Client: The target is a DUF2971 domain-containing protein from Bacteroidota.

Target sequence: MYRTHPTFIIKKSIGQPIWRYMDFWKFLNLLETKSLWFSNAIGLGDNHEGVIPHFVLSQMLEQDKQKGNTSNEDLNNYLEKNLRFETLISSWRYAERESFAMWKMYSKDKTGIAIKTDFESLKKSFDKTERDIYIGEILYIDENNYYYTTSNMYFPFLTKLDYYSFENEIRCITSCGIDEEKCSKLIEVDINILIKEVFISPNTKPEFKKLLELLRREYYLNYEIKFSEVNDSWL

Starting minibinder sequence: MTLEEIEARVAELHAEFGSDDDETDKAIILILIDEVFANYDDPDEIDRQLRLVLRVIYRGWFVRNPDAREKARIL

Structure prediction before any mutation:
Amino acid sequence: MYRTHPTFIIKKSIGQPIWRYMDFWKFLNLLETKSLWFSNAIGLGDNHEGVIPHFVLSQMLEQDKQKGNTSNEDLNNYLEKNLRFETLISSWRYAERESFAMWKMYSKDKTGIAIKTDFESLKKSFDKTERDIYIGEILYIDENNYYYTTSNMYFPFLTKLDYYSFENEIRCITSCGIDEEKCSKLIEVDINILIKEVFISPNTKPEFKKLLELLRREYYLNYEIKFSEVNDSWL
Amino acid sequence: MTLEEIEARVAELHAEFGSDDDETDKAIILILIDEVFANYDDPDEIDRQLRLVLRVIYRGWFVRNPDAREKARIL
């Protein structure tokens, strides 16, 4: 179920729509399994996910040297060898409007969709989930003005370098259980609470809406169906 | 179309594309949707045909999926 922690900040996303773009296969799998895909840091495709930035790590190692121990070095090794495999992440975006850039990534085949929800619905969609789910906005940092802590094991997974700040990323985070395989997983979610609106990608045939109406009925859902207002001809 | 006819049509389309990757499966869905709307006018029959198309393509994904891990790329 949803859990709070001071490390997980919800500030900019309050009162904004929260979006997840996906191809039709992933949407159908979400409905069929009633579960969201959570990737471990290795599965996210960026080798820097959950990695302590070098300018932070350099300071941490200098502190070890001054104290005559290896505490920070040992923590960094634990992060690299364990936490990056067992930390599970579902990535969303907070924005007032739909994103042309995201549609370009997910609508190449005219079967892209986007789920539009909000923070309260996202939070409540995990109410019956047996795992502890934390939700927090990404903290964007740069080497000249930063706050960084290792007092919570999730903090490295909630930080990105500032030149990613255009992403407006918000993350749902959990962990693999003690006796679970350390891999990406499907995590149970209340799809009726989660899925408020479904947007169909630009330049898709009107008949695709009929398919989404059928799925809504078959899975006993109530989401609104909208066509994207993005027009490729302006770009 | 019967279930068997849709299965044969899907197999034919896979052979024409020469692949069965995600891009090909997306193209096949759009082709089959077009064919359903071209061949049927009755809303109830269109609904039934779309259910059969989804069932054939996803093998229980629409109704249920006993092996959802393959579709989710668990690893």
């Amino acid at each position: 179920m949803y859990r709070t922690h001071p490390t997980f900040i919800i500030k900019k996303s309050i009162g904004q729509p929260i979006w997840r773009y996906m191809d039709f296969w992933k949407f159908l799998n979400l409905l069929e399994t009633k579960s969201l895909w959570f990737s471990n840091a290795i599965g996210l495709g960026d080798n820097h996910e959950g990695v302590i930035p070098h300018f932070v790590l350099s300071q941490m190692l200098e502190q070890d040297k001054q104290k005559g121990n290896t505490s920070n070095e040992d923590l960094n090794n634990y992060l690299e060898k364990n936490l990056r495999f067992e930390t599970l992440i579902s990535s969303w975006r907070y924005a007032e409007r739909e994103s042309f850039a995201m549609w370009k990534m997910y609508s190449k085949d005219k079967t892209g969709i986007a789920i539009k929800t909000d923070f309260e619905s996202l939070k409540k969609s995990f109410d019956k989930t047996e795992r502890d789910i934390y939700i927090g906005e990404i903290l964007y940092i740069d080497e000249n003005n930063y706050y960084y802590t290792t007092s919570n094991m999730y903090f490295p997974f909630l930080t990105k370098l500032d030149y990613y700040s255009f992403e407006n990323e918000i993350r749902c985070i959990t962990s693999c259980g003690i006796d679970e395989e350390k891999c990406s997983k499907l995590i149970e979610v209340d799809i009726n609470i989660l899925i408020k609106e479904v947007f169909i990608s630009p330049n898709t045939k009107p008949e695709f809406k009929k398919l989404l109406e059928l799925l809504r009925r078959e899975y006993y859902l109530n989401y609104e169906i909208k066509f994207s207002e993005v027009n490729d001809s302006w770009l | 179309m019967t279930l068997e006819e849709i299965e044969a049509r899907v197999a034919e389309l896979h052979a024409e594309f020469g692949s069965d990757d995600d891009e090909t499966d997306k193209a096949i869905i759009l082709i089959l949707i077009d064919e359903v709307f071209a061949n049927y006018d009755d809303p109830d029959e269109i609904d039934r045909q779309l259910r059969l198309v989804l069932r054939v393509i996803y093998r229980g994904w629409f109704v249920r999926n006993p092996d959802a891990r393959e579709k989710a790329r668990i690893l």

Consultant: Every structure and effect discussed here is a computed prediction, not a measurement.

Client: Is binding to the target worse or better with the binder mutation Leu50 to Phe?

Consultant: Worse, by prediction. This puts an aromatic ring in helix 3, but neither the starting binder nor the mutant has a reliable placement on the target, so contacts cannot explain the result. The start remains the reference, meaning the best design so far, from which each mutant is made.

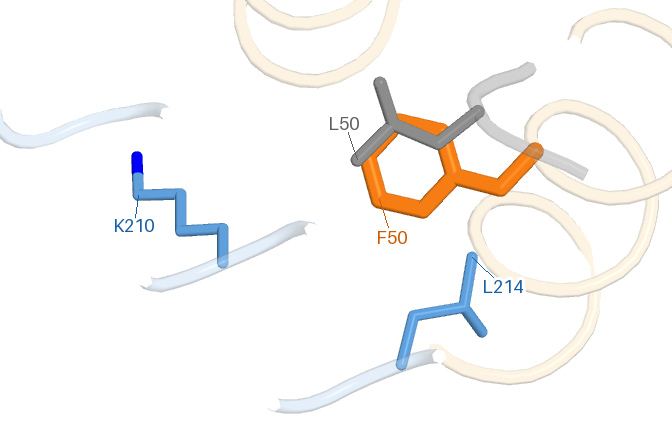
Leu50 to Phe, with the old side chain in gray, the new one in orange, and target Lys210 and Leu214 in blue. Only one of the repeated predictions is pictured each time, with dashes for its possible hydrogen bonds; the text counts only contacts that most of the models share.

Client: What consequence do Asp22 to Tyr and Leu54 to Tyr have together?

Consultant: Predicted binding becomes weaker. The tyrosines replace an acid in helix 2 and an aliphatic side chain in helix 3. The binding mode is still uncertain, and the two effects cannot be separated. Neither mutation is kept.

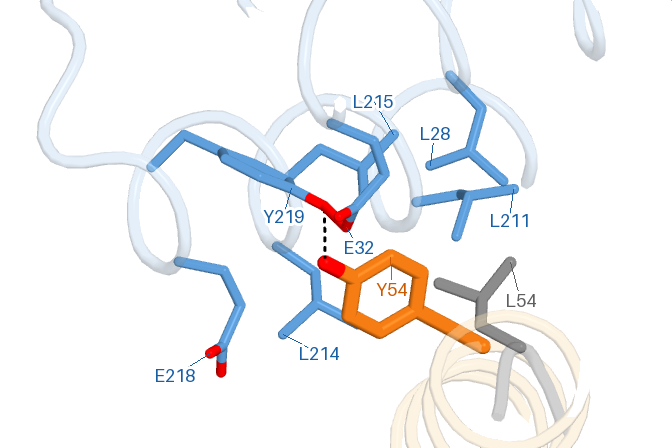
Leu54 to Tyr, with target residues including Leu28, Leu211, Leu214 and Leu215.

Client: Should I expect Ile29 to Leu with Asp67 to Val to boost binding?

Consultant: Yes, a boost is predicted, and the binder now takes up a well-defined position. Its Leu29, in helix 2, lies against target Phe24 and Trp25, while its Val67, in helix 4, meets target Trp37. Leucine generally suits a helix better than isoleucine, and valine is easier to bury against a ring than a charged aspartate. Either or both could account for the gain. This mutant becomes the reference.

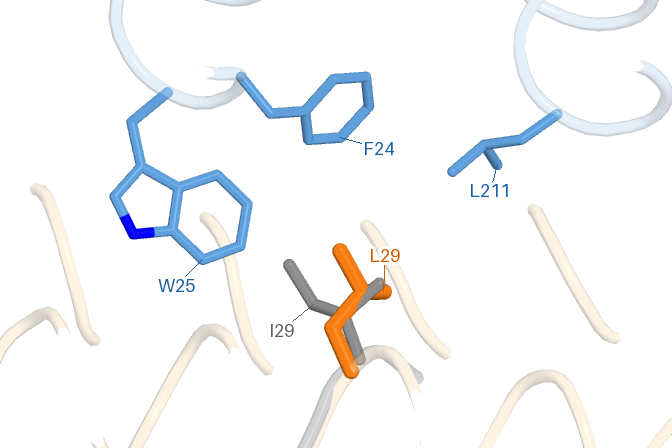
Ile29 to Leu, with target Phe24, Trp25 and Leu211.

Client: Is Ile33 to Tyr with Tyr58 to His an upgrade?

Consultant: No, it is predicted to be a large downgrade. In the reference, Ile33 in helix 2 grazes target Glu207, Phe208 and Leu211, and Tyr58 in helix 3 rests on target Trp25, Leu28 and Glu32. The mutant has no dependable placement. Tyrosine may crowd the first site, or the smaller, more polar histidine may cover the second poorly. Both are dropped.

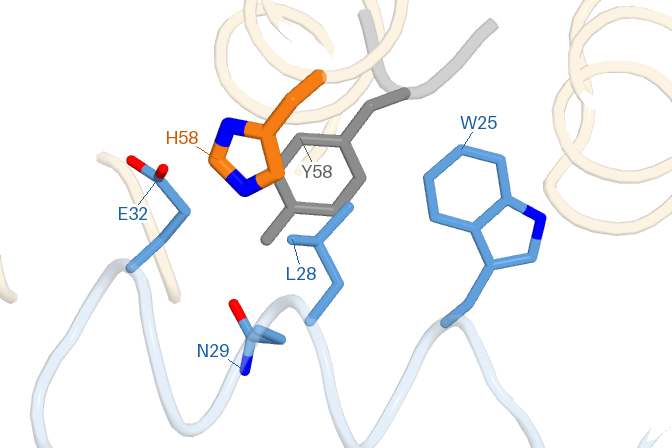
Tyr58 to His, with target Trp25, Leu28, Asn29 and Glu32.

Client: Is binding worse or better with Ile74 to Leu?

Consultant: Neither; predicted binding is about the same. Ile74, in helix 4, only brushes target Glu32, and leucine makes no consistent contact, which suggests a peripheral position. Binder Asp34 also stops sitting close to the like-charged target Glu207, without evident benefit. The reference stands.

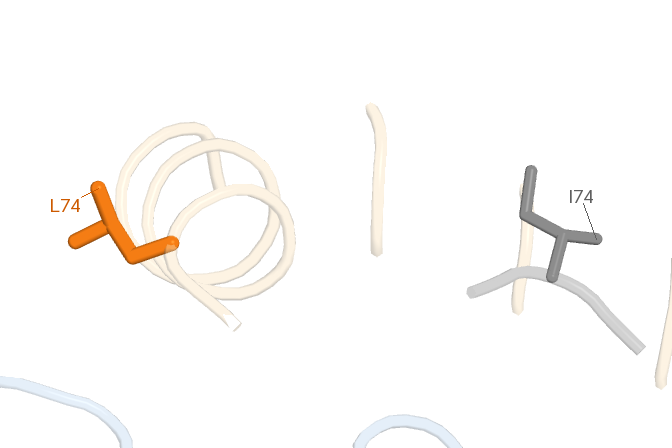
Ile74 to Leu, with the old binder superimposed on the new pose and no target residue near enough to draw.

Client: What does Ile33 to Arg do to binding?

Consultant: Modelled binding becomes much weaker, and the binder no longer docks convincingly. Isoleucine sits lightly against target Phe208 and Leu211, so a long, charged side chain probably fits badly, even with target Glu207 nearby. The tyrosine mutant is also consistent with limited room here, though it carries a second mutation. Ile33 stays.

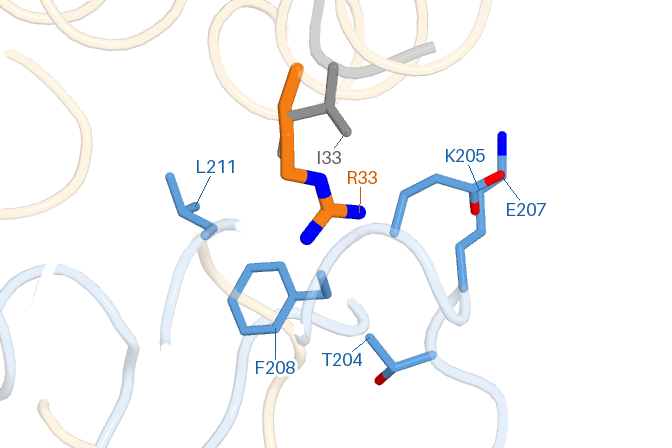
Ile33 to Arg, superimposed on the reference pose, with target Lys205, Glu207, Phe208 and Leu211.

Client: Should I expect a boost from Ile46 to Trp with Leu50 to Val?

Consultant: No, expect a decline. Both are in helix 3, where Ile46 has no lasting contact with the target and Leu50 just reaches target Leu214. The mutant's placement is uncertain. The bulk of tryptophan or valine's weaker liking for helices might disturb the binder itself, but the sparse contacts settle nothing. Neither is retained.

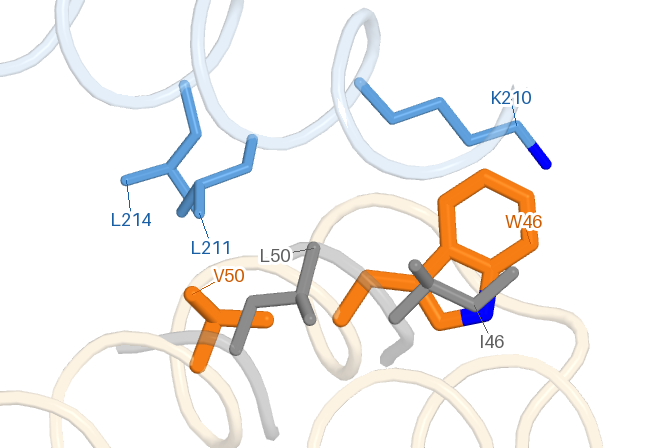
Ile46 to Trp and Leu50 to Val, with target Lys210, Leu211 and Leu214.

Client: Is Ile74 to Val an upgrade?

Consultant: No, more of a sidegrade in the predictions. The faint contact with target Glu32 disappears. Elsewhere, binder Val67 picks up target Leu186, and binder Asp34 is again no longer close to target Glu207. Three aliphatic side chains thus serve about equally at position 74, and the reference keeps isoleucine.

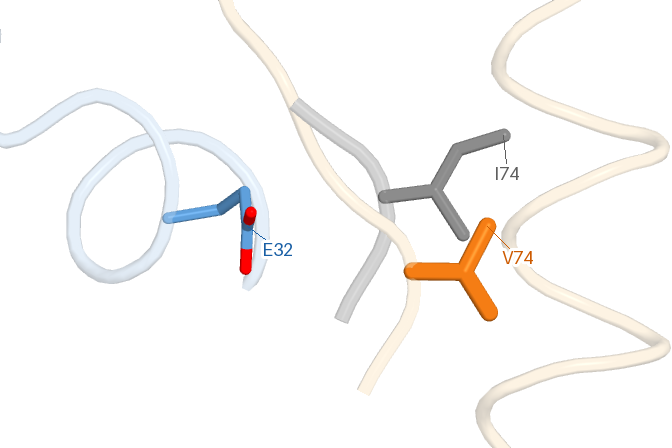
Ile74 to Val, with target Glu32.

Client: Is binding worse or better with Asp47 to Glu?

Consultant: Neither; it is computed to be essentially unchanged. Either acid at this helix 3 position leans on target Leu214 and forms a salt bridge with target Arg217, so the extra methylene seems tolerated. Binder Leu54 gains contact with target Leu215, and binder Tyr58 with target Asn29, to no clear advantage. Asp47 stays.

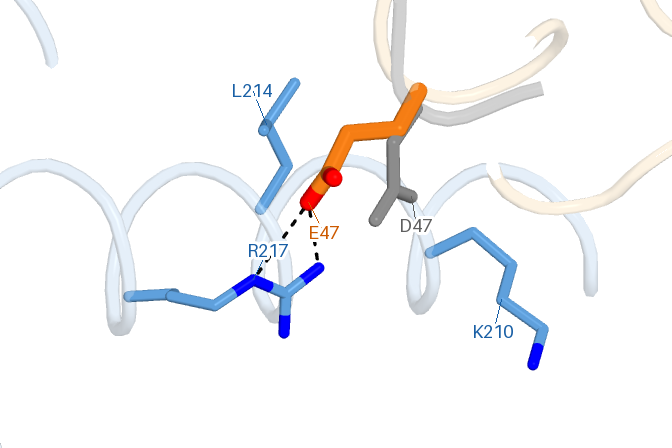
Asp47 to Glu, with target Lys210, Leu214 and Arg217.

Client: What consequence does Asp47 to Gly with Ile74 to Lys have?

Consultant: Binding is predicted to weaken, with no trustworthy arrangement of the complex. Glycine cannot supply the bridge to target Arg217 or the side-chain packing on target Leu214, and it may loosen the helix. That makes it the likelier cause, but the tolerated mutations at binder position 74 are both uncharged, so lysine could contribute. The reference is unchanged.

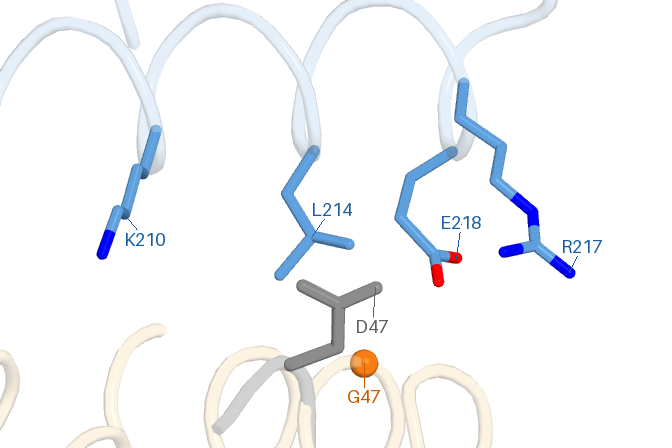
Asp47 to Gly, with target Lys210, Leu214, Arg217 and Glu218.

Client: Should I expect Leu30 to Ala to boost binding?

Consultant: No, a decline is expected. Leu30, in helix 2, sits against target Thr111, and with alanine the binder's position becomes unclear. A methyl group is probably too short to reach that target loop, and it offers no polar interaction in exchange. Leucine is kept.

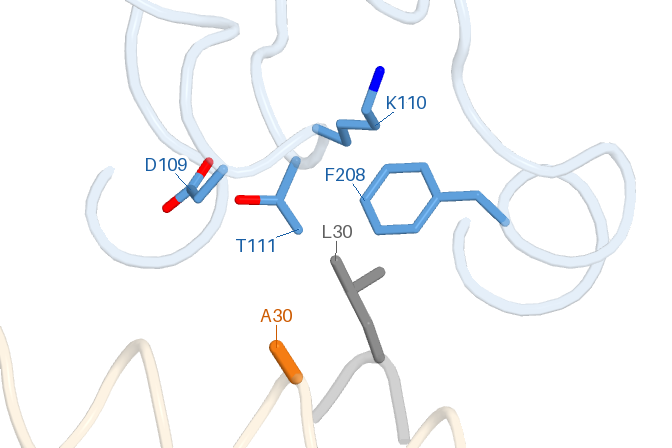
Leu30 to Ala, with target Asp109, Lys110, Thr111 and Phe208.

Client: Is Phe37 to Val an upgrade?

Consultant: No, it is modelled as a sidegrade. The ring, in helix 2, lies along target Glu207 and Lys210, whereas valine reaches only Glu207. Meanwhile binder Leu29, Ile33 and Leu50 gain packing against target Leu211, Glu207 and Lys210, respectively, which may offset the loss. The ring appears dispensable, though it remains in the reference.

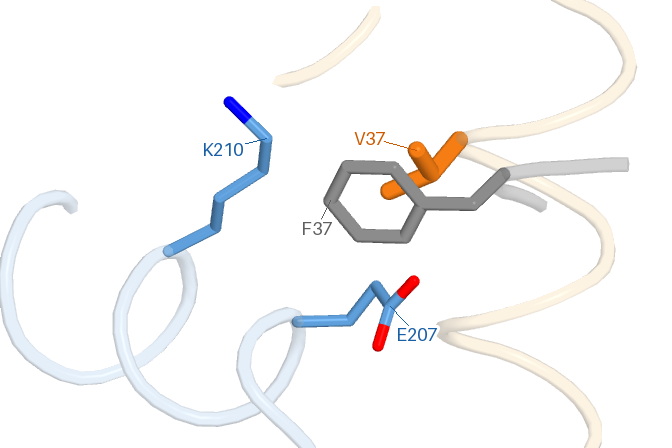
Phe37 to Val, with target Glu207 and Lys210.

Client: Is binding worse or better with Leu50 to Met and Lys71 to Met?

Consultant: Far worse, according to the prediction. Leu50 in helix 3 and Lys71 in helix 4 make only glancing contacts, the first with target Leu214 and the second with target Thr33 and Leu186. The mutant has no settled position, and those light contacts hardly explain so large a drop. Every mutant replacing Leu50 so far loses ground, but either mutation could be responsible here. Both are discarded.

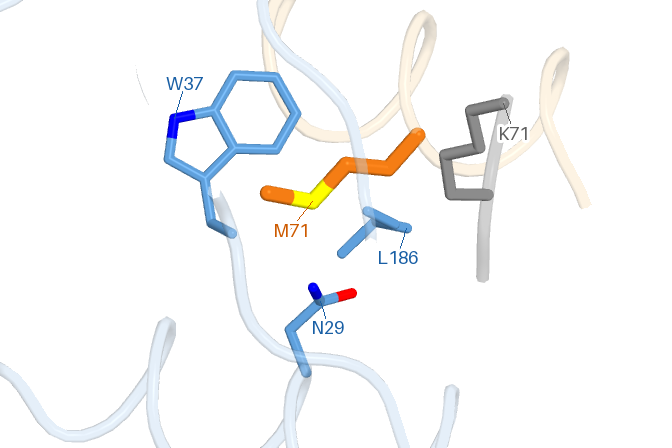
Lys71 to Met, with target Asn29, Trp37 and Leu186.

Client: What consequence does Lys26 to Gly have?

Consultant: Predicted binding becomes much stronger. Lys26, in helix 2, presses on target Asp23, Trp25 and Asp109 and forms salt bridges with both acids. Glycine only skims target Trp25, Asp109 and Thr111. However, binder Glu23 now meets target Asp109, and binder Leu29 reaches target Leu211.

One reading is that lysine's bulk keeps the helix from settling into place. The gain comes despite the lost bridges and a new approach of binder Asp22 to the like-charged target Asp23, so attractive contacts alone do not prove a side chain useful. This mutant is the new reference.

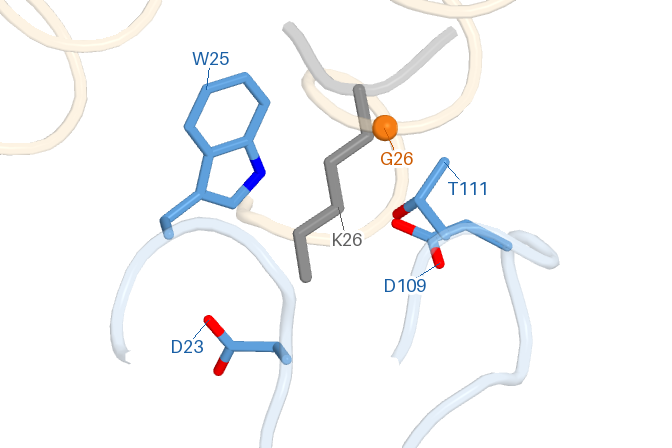
Lys26 to Gly, with target Asp23, Trp25, Asp109 and Thr111.

Client: Should I expect Phe62 to Leu to boost binding?

Consultant: Yes, a boost is expected. Phe62, in helix 3, makes no regular contact with the target, while leucine lightly touches target Asn29. Binder Leu54 gains packing against target Trp25, and binder Val67 loses target Leu186. The benefit may be indirect, with the smaller side chain letting helix 3 seat better. This becomes the reference.

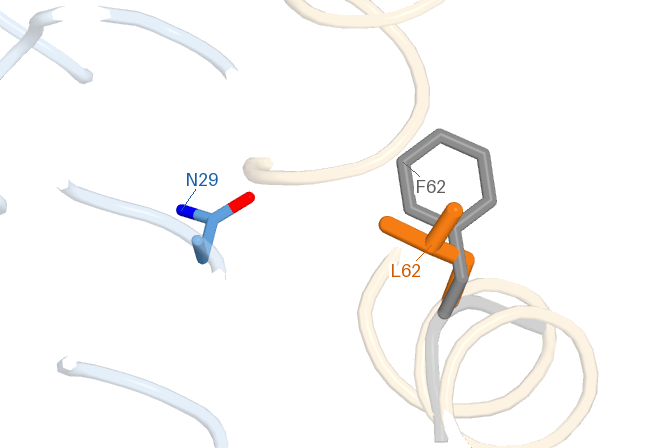
Phe62 to Leu, with target Asn29.

Client: Is Leu30 to Asn an upgrade?

Consultant: No, a predicted sidegrade. Leucine rests on target Thr111 and Lys205. Asparagine keeps the Lys205 contact, adds a backbone hydrogen bond to it, and hydrogen-bonds to the backbone of target Asp109. These bonds may compensate for lost packing in a way alanine does not. Elsewhere, binder Ile33 and Tyr58 gain packing against target Leu211 and Trp25, while binder Glu23 and Asp34 lose it against target Asp109 and Lys205. Leu30 stays.

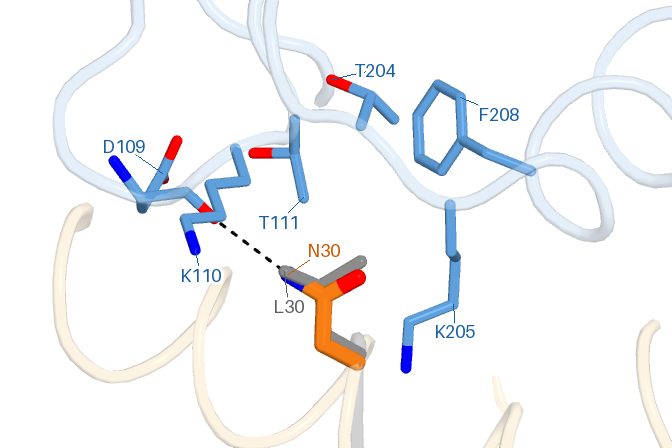
Leu30 to Asn, with target Asp109, Thr111, Lys205 and Phe208.

Client: Which design is best overall?

Consultant: The one carrying Lys26 to Gly, Ile29 to Leu, Phe62 to Leu and Asp67 to Val, which is predicted to bind far better than the start.

Its sequence: MTLEEIEARVAELHAEFGSDDDETDGAILLILIDEVFANYDDPDEIDRQLRLVLRVIYRGWLVRNPVAREKARIL

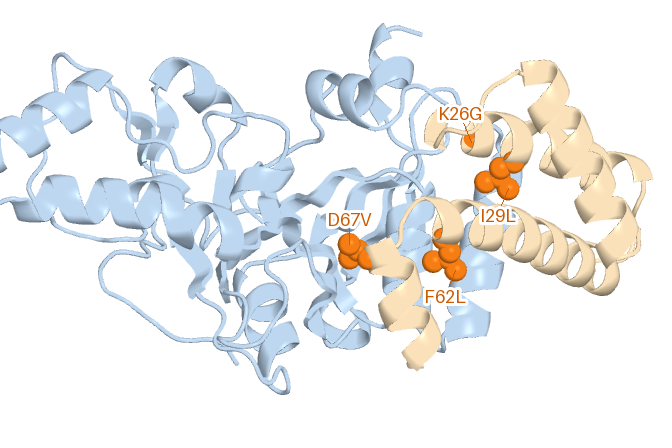
The whole final complex, with the target in pale blue, the binder in pale orange and the side chains that differ from the start as orange spheres.

Client: What does this target want from a binder?

Consultant: The predictions favor a hydrophobic face on helices 2 and 3. Binder Leu29 and Leu54 cover target Phe24, Trp25 and Leu211, flanked by binder Ile33 on target Phe208 and binder Leu50 on target Leu211. The rings of binder Tyr58 and Trp61 lie along the target helix bearing Trp25 and Asn29, and binder Val67 adds a nonpolar contact with target Trp37. Around this face, binder Asp34, Asp47 and Arg51 form salt bridges with target Lys205, Arg217 and Glu218, respectively.

On the binder, they also favor glycine over lysine at 26 and leucine over phenylalanine at 62. They accept leucine or asparagine at 30, phenylalanine or valine at 37, either acid at 47, and isoleucine, leucine or valine at 74. They argue against arginine at 33, alanine at 30 and replacing Leu50. Tyrosine at 33 or 54, histidine at 58, glycine at 47 and methionine at 71 also look risky, though that evidence comes only from paired mutations.